Fitting a minibinder to ribosomal protein uS9

The site on small ribosomal subunit protein uS9 from Digenea mixes water-avoiding side chains with flexible, positively charged arginines and lysines. A binder has to cover the former without burying the latter unpaired.

Target sequence: MQTVCNQPKEKPKAVQVFGRKKTATAVAHCKLGSGTIRVNGRPLDVLEPRPLLPKLMEPILLLGKHGLSNLDIRVRVSGGGRVAQIYAVRQAIAKSVVAFHQKYVDECSKNMIKEKFVQYDRSLLVADPRRCEPKKFGGSGARARYQKSYR

Starting minibinder, 74 residues: EEYEFFAEDLEGLAGISRREFKKLLIEFVRDFPDYSKEEKRDIVRSFVVQYLLAKGGASEEAIQEMMEEILAAQ

Modelled complex:
């Protein structure tokens, strides 16, 4: 019997993020788990093209054993070419970890992870690292700010 | 922080057609069949809400319609 309270933190902690490269789009679901990562229903180790596997492993290796040992990340990617898909998955994995720490851990740990990723390769978190664009206004002031939860 | 992630996602998601986005989620659910029915609905709802917000607005009717299309196809 669920006694007194509704166990407020038991809706499974999870985040949903997107990764993109050119026309390739990846969706990722990250939840508490045992540290597994699967892409398109398959283990990360068997993804092709194999020469890009080290690139795909970068966010995992940057975090080390503690950064991912409690998270299960599941990704589906489609669109684009084979190379673009790998980069989309790579970004989705990095974003999911950052988002998970932002939402459920703390800001300090999220910032540490984000800094590691950015210092290594901005493309882990940003779709176009080539252009250090002047992020001027662009008309997107506070009005278009996405409200995290839709009421 | 979340704002930065969402801003980039919104631009990218707006460029994906409804058909392509639905197919992506249908395939996601098929790739990972061990989710419970409740988990599948929660996951699909979260992605659909984000997508529809990127397209200009997310009414509850539109969310449910797209969710049903995706979940029924599995």
């Amino acid at each position: 019997m669920q006694t007194v309270c509704n166990q407020p933190k038991e809706k499974p902690k999870a985040v949903q993020v997107f990764g993109r490269k050119k026309t390739a789009t990846a969706v990722a679901h990250c939840k508490l788990g045992s540290g597994t990562i699967r892409v398109n229903g398959r283990p990360l180790d068997v993804l092709e093209p194999r020469p890009l596997l080290p690139k795909l492993m970068e966010p995992i290796l940057l975090l080390g054993k503690h950064g991912l040992s409690n998270l299960d990340i599941r990704v589906r990617v489609s669109g684009g070419g084979r190379v673009a898909q790998i980069y989309a998955v790579r970004q989705a994995i990095a974003k999911s970890v950052v988002a998970f720490h932002q939402k459920y851990v703390d800001e300090c740990s999220k910032n540490m992870i984000k800094e590691k990723f950015v210092q290594y390769d901005r493309s882990l978190l940003v779709a176009d690292p080539r252009r250090c664009e002047p992020k001027k206004f662009g008309g997107s002031g506070a009005r278009a700010r996405y409200q995290k939860s839709y009421r | 922080e979340e704002y930065e992630f969402f801003a980039e996602d919104l631009e990218g998601l707006a460029g994906i057609s409804r058909r392509e986005f639905k197919k992506l989620l249908i395939e996601f659910v098929r790739d990972f069949p061990d989710y419970s029915k409740e988990e599948k609905r929660d996951i699909v709802r979260s992605f659909v809400v984000q997508y529809l917000l990127a397209k200009g607005g997310a009414s509850e009717e539109a969310i449910q319609e797209m969710m049903e299309e995706i979940l029924a196809a599995q």

All structures here, and all gains or losses in binding, are computed rather than measured. Each variant is built from and compared with the current lead, initially the starting design. Target residues are marked as such; all others belong to the binder.

1. This variant has tyrosine in place of Phe47, which touches target Gln16, Phe18 and Val27, and glutamate in place of Gln50, which hydrogen-bonds to the target Gln16 backbone. The pair is predicted to be harmful. Tyr47 adds hydrogen bonds to the backbone of target Val17 and Ala28, but Glu50 lacks glutamine's bond. The new bonds may not repay the cost of burying polar groups.

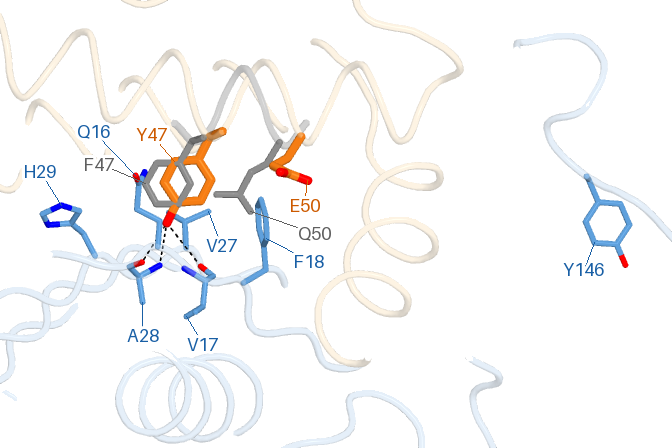
Tyrosine in place of Phe47 and glutamate in place of Gln50 (old gray, new orange), with target Gln16, Val17, Phe18 and Ala28 (blue). The close-ups each come from a single predicted structure, whose polar contacts are dashed; the description keeps to bonds found in a majority of the models.

2. Histidine goes in place of Tyr3, which has no steady contact; alanine in place of Leu13, against target Phe18; and threonine in place of Glu27, salt-bridged to target Arg76. The result is a predicted loss. Ala13 and Thr27 keep those partners, but a smaller side chain and a neutral hydrogen bond probably offer less.

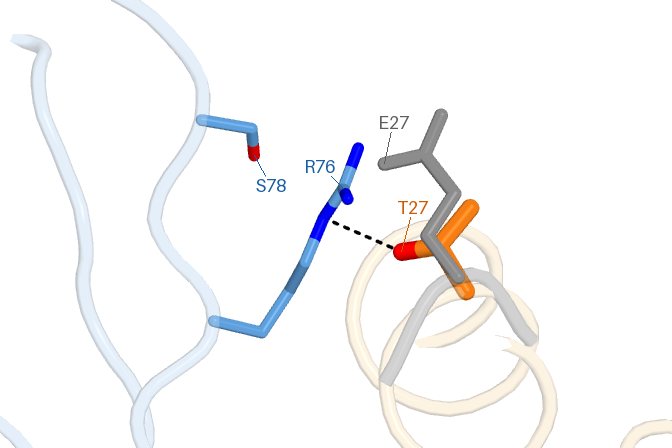
Threonine in place of Glu27, with target Arg76 and Ser78.

3. Next come isoleucine in place of Phe5, against target Val98; valine in place of Ile16, against target Thr25; and phenylalanine in place of Leu24, among target Thr25, Val27, Arg76 and Val77. Predicted binding is far weaker. Phe24 reaches more residues, but Ile5 disengages and Val16 only grazes target Arg20, suggesting that added bulk can displace other contacts.

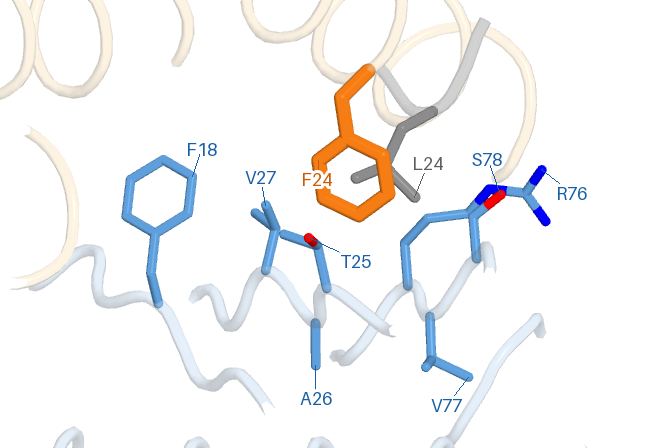
Phenylalanine in place of Leu24, with target Thr25, Val27, Arg76 and Val77.

4. Tryptophan stands in place of Phe6, which lacks a steady partner, and glutamate in place of Gly12, which grazes target Arg20. Together they are predicted to be harmless but no improvement, and are not kept. Trp6 meets target Val98 and Glu12 pairs with target Arg131, new contacts that do not explain the unchanged result.

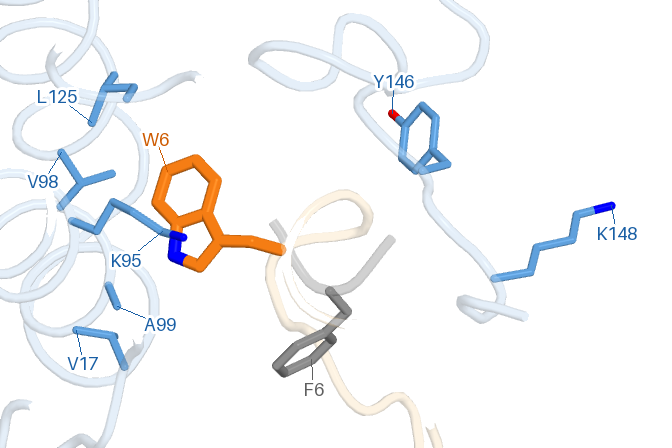
Tryptophan in place of Phe6, with target Lys95, Val98 and Ala99.

5. This variant puts proline in place of Gly12, near target Arg20; methionine in place of Ile16, against target Thr25; and leucine in place of Phe32, against target Arg38, Gly41, Arg74 and Val75. A predicted gain makes it the current lead. Pro12 rests against target Arg20, Met16 keeps its partner, and Leu32 retains only target Arg74. The pose shifts, bringing Glu4 and Phe6 onto the target. Proline may stiffen the first helix's surroundings, though its effect is not isolated.

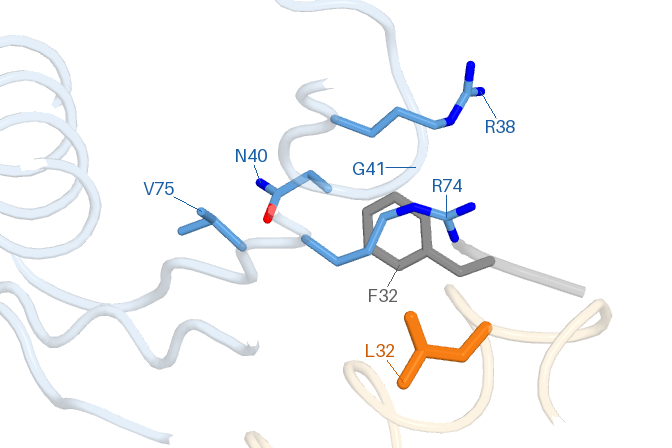
Leucine in place of Phe32, with target Arg38, Gly41 and Arg74.

6. Lysine goes in place of Glu2, which brushes target Lys103, and tyrosine in place of Ile63, which contacts target Tyr146. The variant is predicted to bind more weakly. Neither new residue holds a contact, perhaps because lysine is repelled and tyrosine fits poorly.

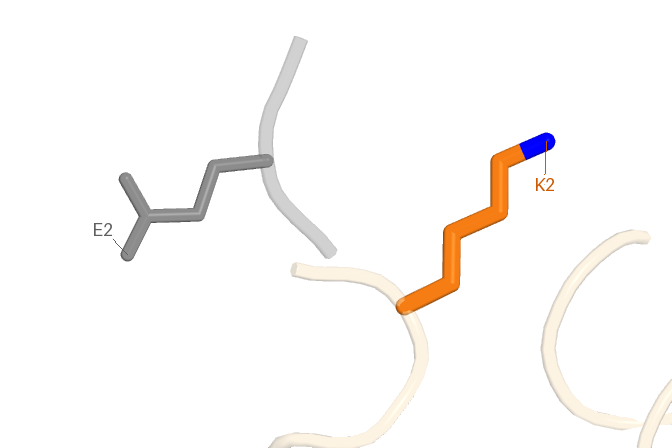
Lysine in place of Glu2, with the old binder overlaid on the new pose.

7. The third helix receives aspartate in place of Ser46, hydrogen-bonded to target Gln16, and asparagine in place of Phe47, against target Gln16, Val17, Phe18 and Val27. Predicted binding is about the same, so the current lead stays. Both new residues hydrogen-bond to target Gln16, while Glu1 and Tyr3 gain backbone bonds to target Lys148 and Tyr146, possibly offsetting the lost ring.

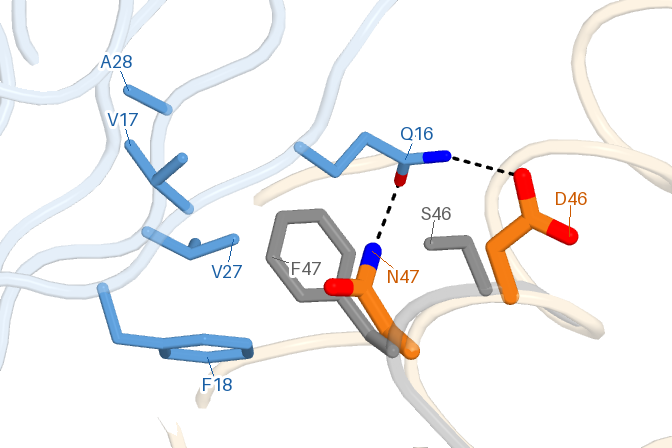
Aspartate in place of Ser46 and asparagine in place of Phe47, with target Gln16 and Phe18.

8. Here glycine is in place of Glu1, which grazes target Lys11, and arginine in place of Gly15, which has no steady partner. This is predicted to be helpful and becomes the current lead. Gly1 only skims target Lys103 and Arg15 stays free, so contacts do not explain it. Arginine may stabilize the first helix better than glycine.

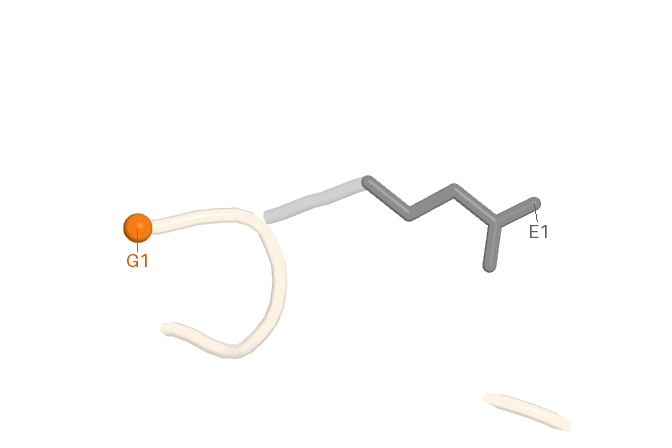
Glycine in place of Glu1, with the old binder overlaid on the new pose.

9. Asparagine in place of Ala7 and histidine in place of Glu38 alter unengaged positions, while arginine in place of Ser46 alters a hydrogen-bond partner of target Gln16. A predicted loss follows. Asn7 and His38 remain free, while Arg46 loses the bond and approaches target Lys11 and Lys103, which probably repel it.

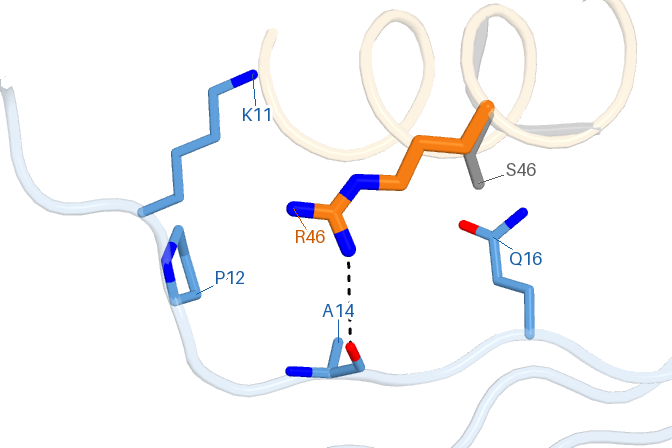
Arginine in place of Ser46, overlaid in the new pose, with target Lys11 and Gln16.

10. Aspartate goes in place of Glu27, paired with target Arg76; leucine in place of the unengaged Lys40; and asparagine in place of Phe47, against target Gln16, Val17, Phe18 and Val27. The predicted loss is large. Asp27 keeps the salt bridge, but Asn47 touches only target Phe18. The missing ring plausibly matters more without the extra bonds of variant 7.

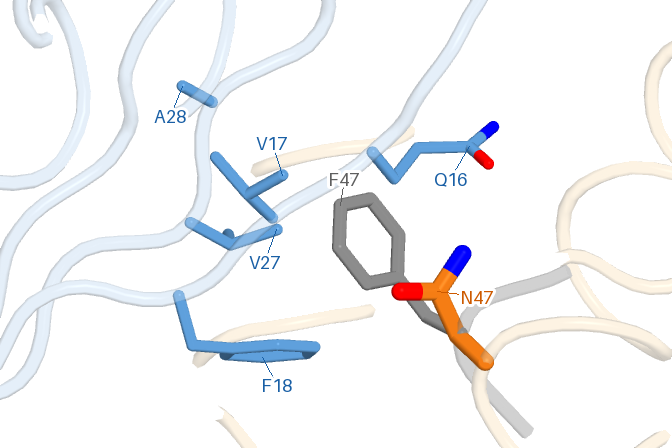
Asparagine in place of Phe47, with target Gln16, Phe18 and Val27.

11. This variant has tyrosine in place of Phe28, nestled among target Val27, His29 and Arg74 to Arg76; isoleucine in place of Tyr35, against target His29, Lys31 and Arg74; and threonine in place of Ser46, bonded to target Gln16. It is predicted to be very harmful. No reliable complex emerges, so disruption of the aromatic contacts is only a possible cause.

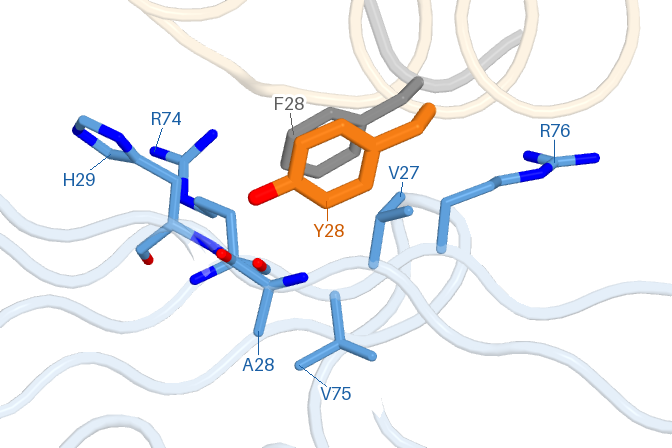
Tyrosine in place of Phe28, overlaid on the earlier pose, with target Val27, His29 and Arg74.

12. Threonine goes in place of Glu4, against target Lys103, and isoleucine in place of Gln50, which touches target Phe18 and bonds to the target Gln16 backbone. The variant is predicted to bind more tightly and becomes the current lead. Thr4 meets target Pro134, and Tyr3 and Phe5 lie along target Phe137 and Lys135, paired backbone to backbone. Ile50 gives up the hydrogen bond but stays against target Phe18. Both strand pairing and nonpolar burial could contribute.

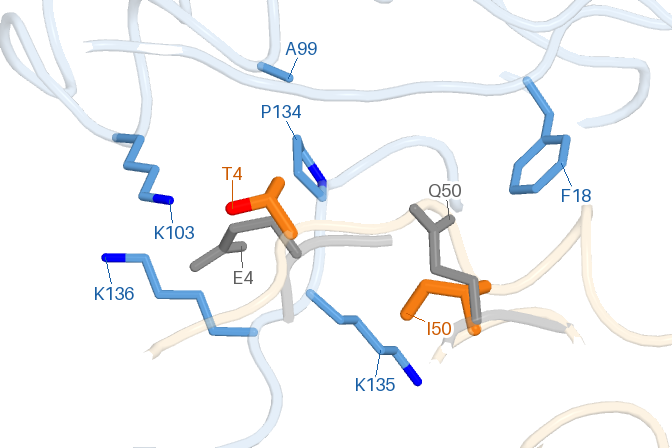
Threonine in place of Glu4 and isoleucine in place of Gln50, overlaid in the new pose, with target Phe18, Lys103 and Pro134.

13. Next are tryptophan in place of Tyr3, alongside target Phe137; threonine in place of Asp31, salt-bridged to target Arg76; and arginine in place of Glu39, salt-bridged to target Lys31. Predicted binding falls sharply, with no dependable pose. Removing acids that face positive charges is a plausible cause, as is crowding the strand.

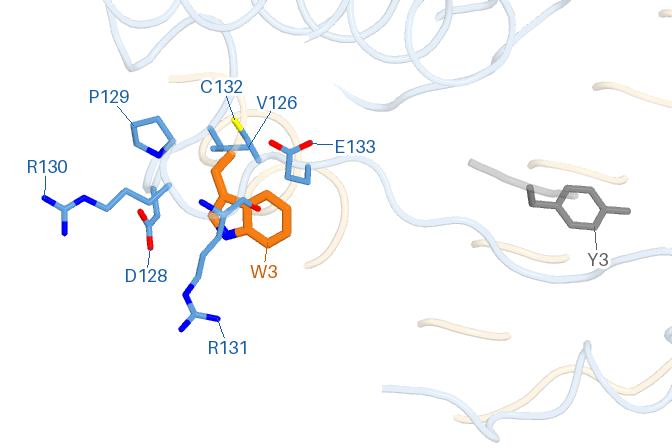
Tryptophan in place of Tyr3, overlaid on the earlier pose, with target Asp128 to Glu133.

14. Tyrosine in place of Phe28, beside target Val27 and His29, now accompanies tryptophan in place of Glu39, the partner of target Lys31. The predicted loss is large and the binder cannot be placed reliably. Both Tyr28 variants fare this way, suggesting that the hydroxyl is poorly accommodated, though neither tests it alone.

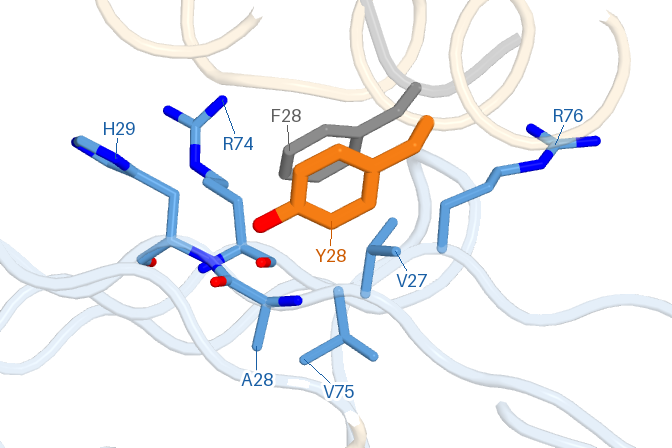
Tyrosine in place of Phe28, overlaid on the earlier pose, with target His29, Val75 and Arg76.

15. Tyrosine stands in place of Phe5, against target Lys135 and Phe137, and serine in place of Phe6, among target Val17, Lys95, Ala99, Cys132 and Pro134. This is predicted to be harmful. Both positions disengage and Tyr3 loses its packing against target Phe137, so the phenylalanines probably help anchor the strand.

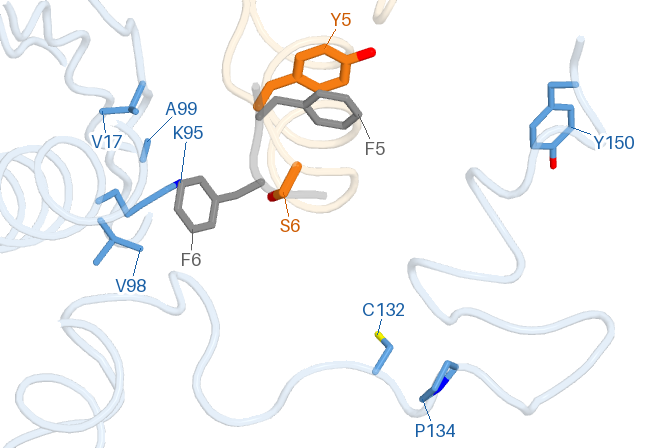
Tyrosine in place of Phe5 and serine in place of Phe6, with target Val17, Ala99 and Pro134.

16. Phenylalanine goes in place of Tyr35, against target His29, Lys31 and Arg74, and asparagine in place of Phe47, against target Gln16, Phe18 and Val27. The variant is predicted to bind far more weakly, with no trustworthy pose. Uncompensated loss of the Phe47 ring may be responsible, but the missing hydroxyl could also matter.

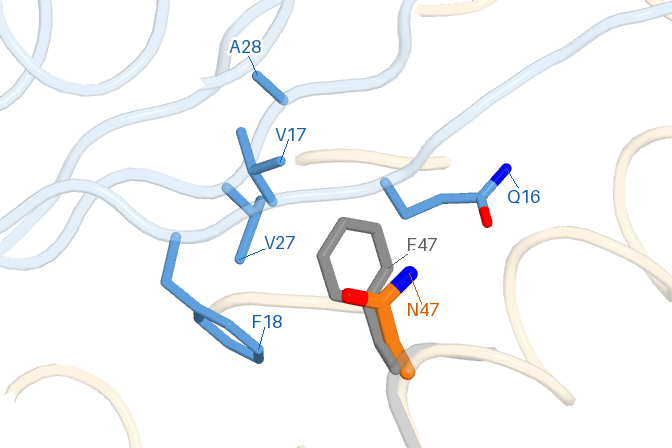
Asparagine in place of Phe47, overlaid on the earlier pose, with target Gln16, Phe18 and Val27.

17. This variant carries leucine in place of Glu8, bonded to the target Asp128 backbone; serine in place of Met16, against target Thr25; and leucine in place of Asp34, salt-bridged to target Arg74. A large predicted loss results, leaving the pose uncertain. Sacrificing these interactions presumably outweighs relieving repulsion between Glu8 and target Asp128.

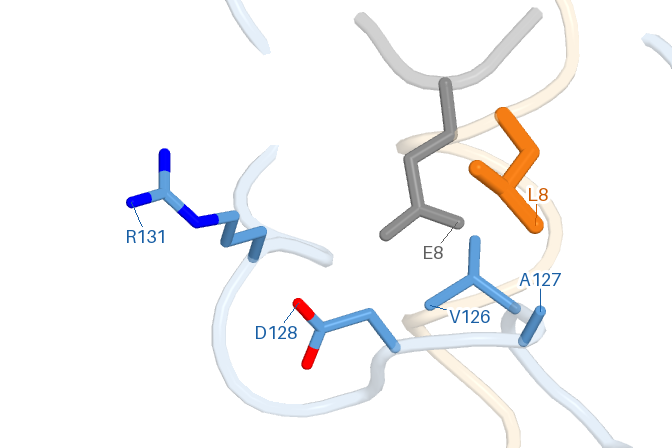
Leucine in place of Glu8, overlaid on the earlier pose, with target Val126 and Asp128.

18. Aspartate goes in place of Glu2, whose backbone bonds to target Lys103, and arginine in place of Asp9, salt-bridged to target Lys95. The pair is predicted to be very harmful. The binder docks differently, with Asp2 grazing target Gly35 and Thr36 and Arg9 near the like-charged target Arg50. Charge reversal probably disfavors the former arrangement.

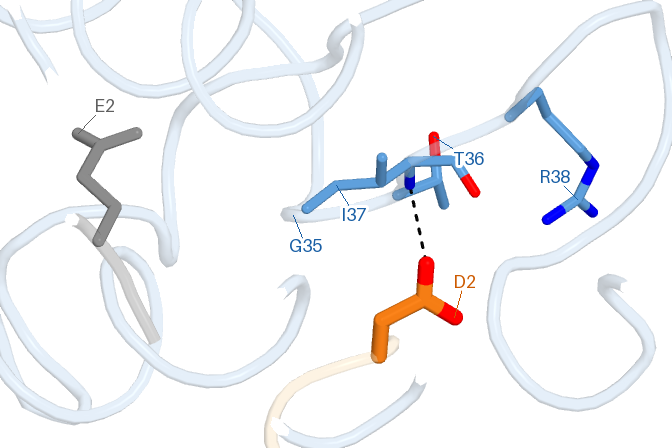
Aspartate in place of Glu2, overlaid in the new pose, with target Gly35 and Thr36.

The best design overall is variant 12, which also carries the substitutions of variants 5 and 8. Its interface is confidently modelled, and it is predicted to bind far more tightly than the starting design.

Final sequence: GEYTFFAEDLEPLARMSRREFKKLLIEFVRDLPDYSKEEKRDIVRSFVVIYLLAKGGASEEAIQEMMEEILAAQ

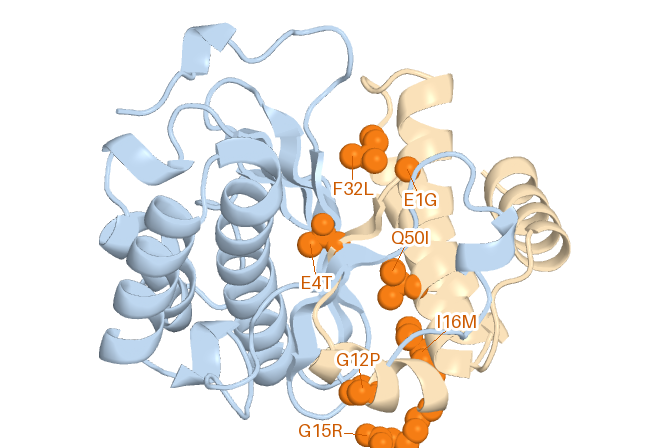
The final complex, with the target pale blue, the binder pale orange and side chains that differ from the start as orange spheres.

The predictions favor a nonpolar core over the target's strands: Leu13, Phe21, Phe47 and Ile50 around target Phe18, and Leu24 and Phe28 around target Val27, with Tyr35 beside target His29. Around it they favor acids, pairing Asp9 with target Lys95, Glu27 and Asp31 with target Arg76, Asp34 with target Arg74, and Glu39 with target Lys31. They also favor a small polar residue at binder position 46, and an N-terminal strand paired with target Lys135 to Phe137, with Phe6 buried alongside.

They disfavor positive charges facing target lysines, extra bulk or hydroxyls in the core, and shrinking nonpolar contacts without compensation. Because every variant combines substitutions, these preferences for individual positions remain inferences.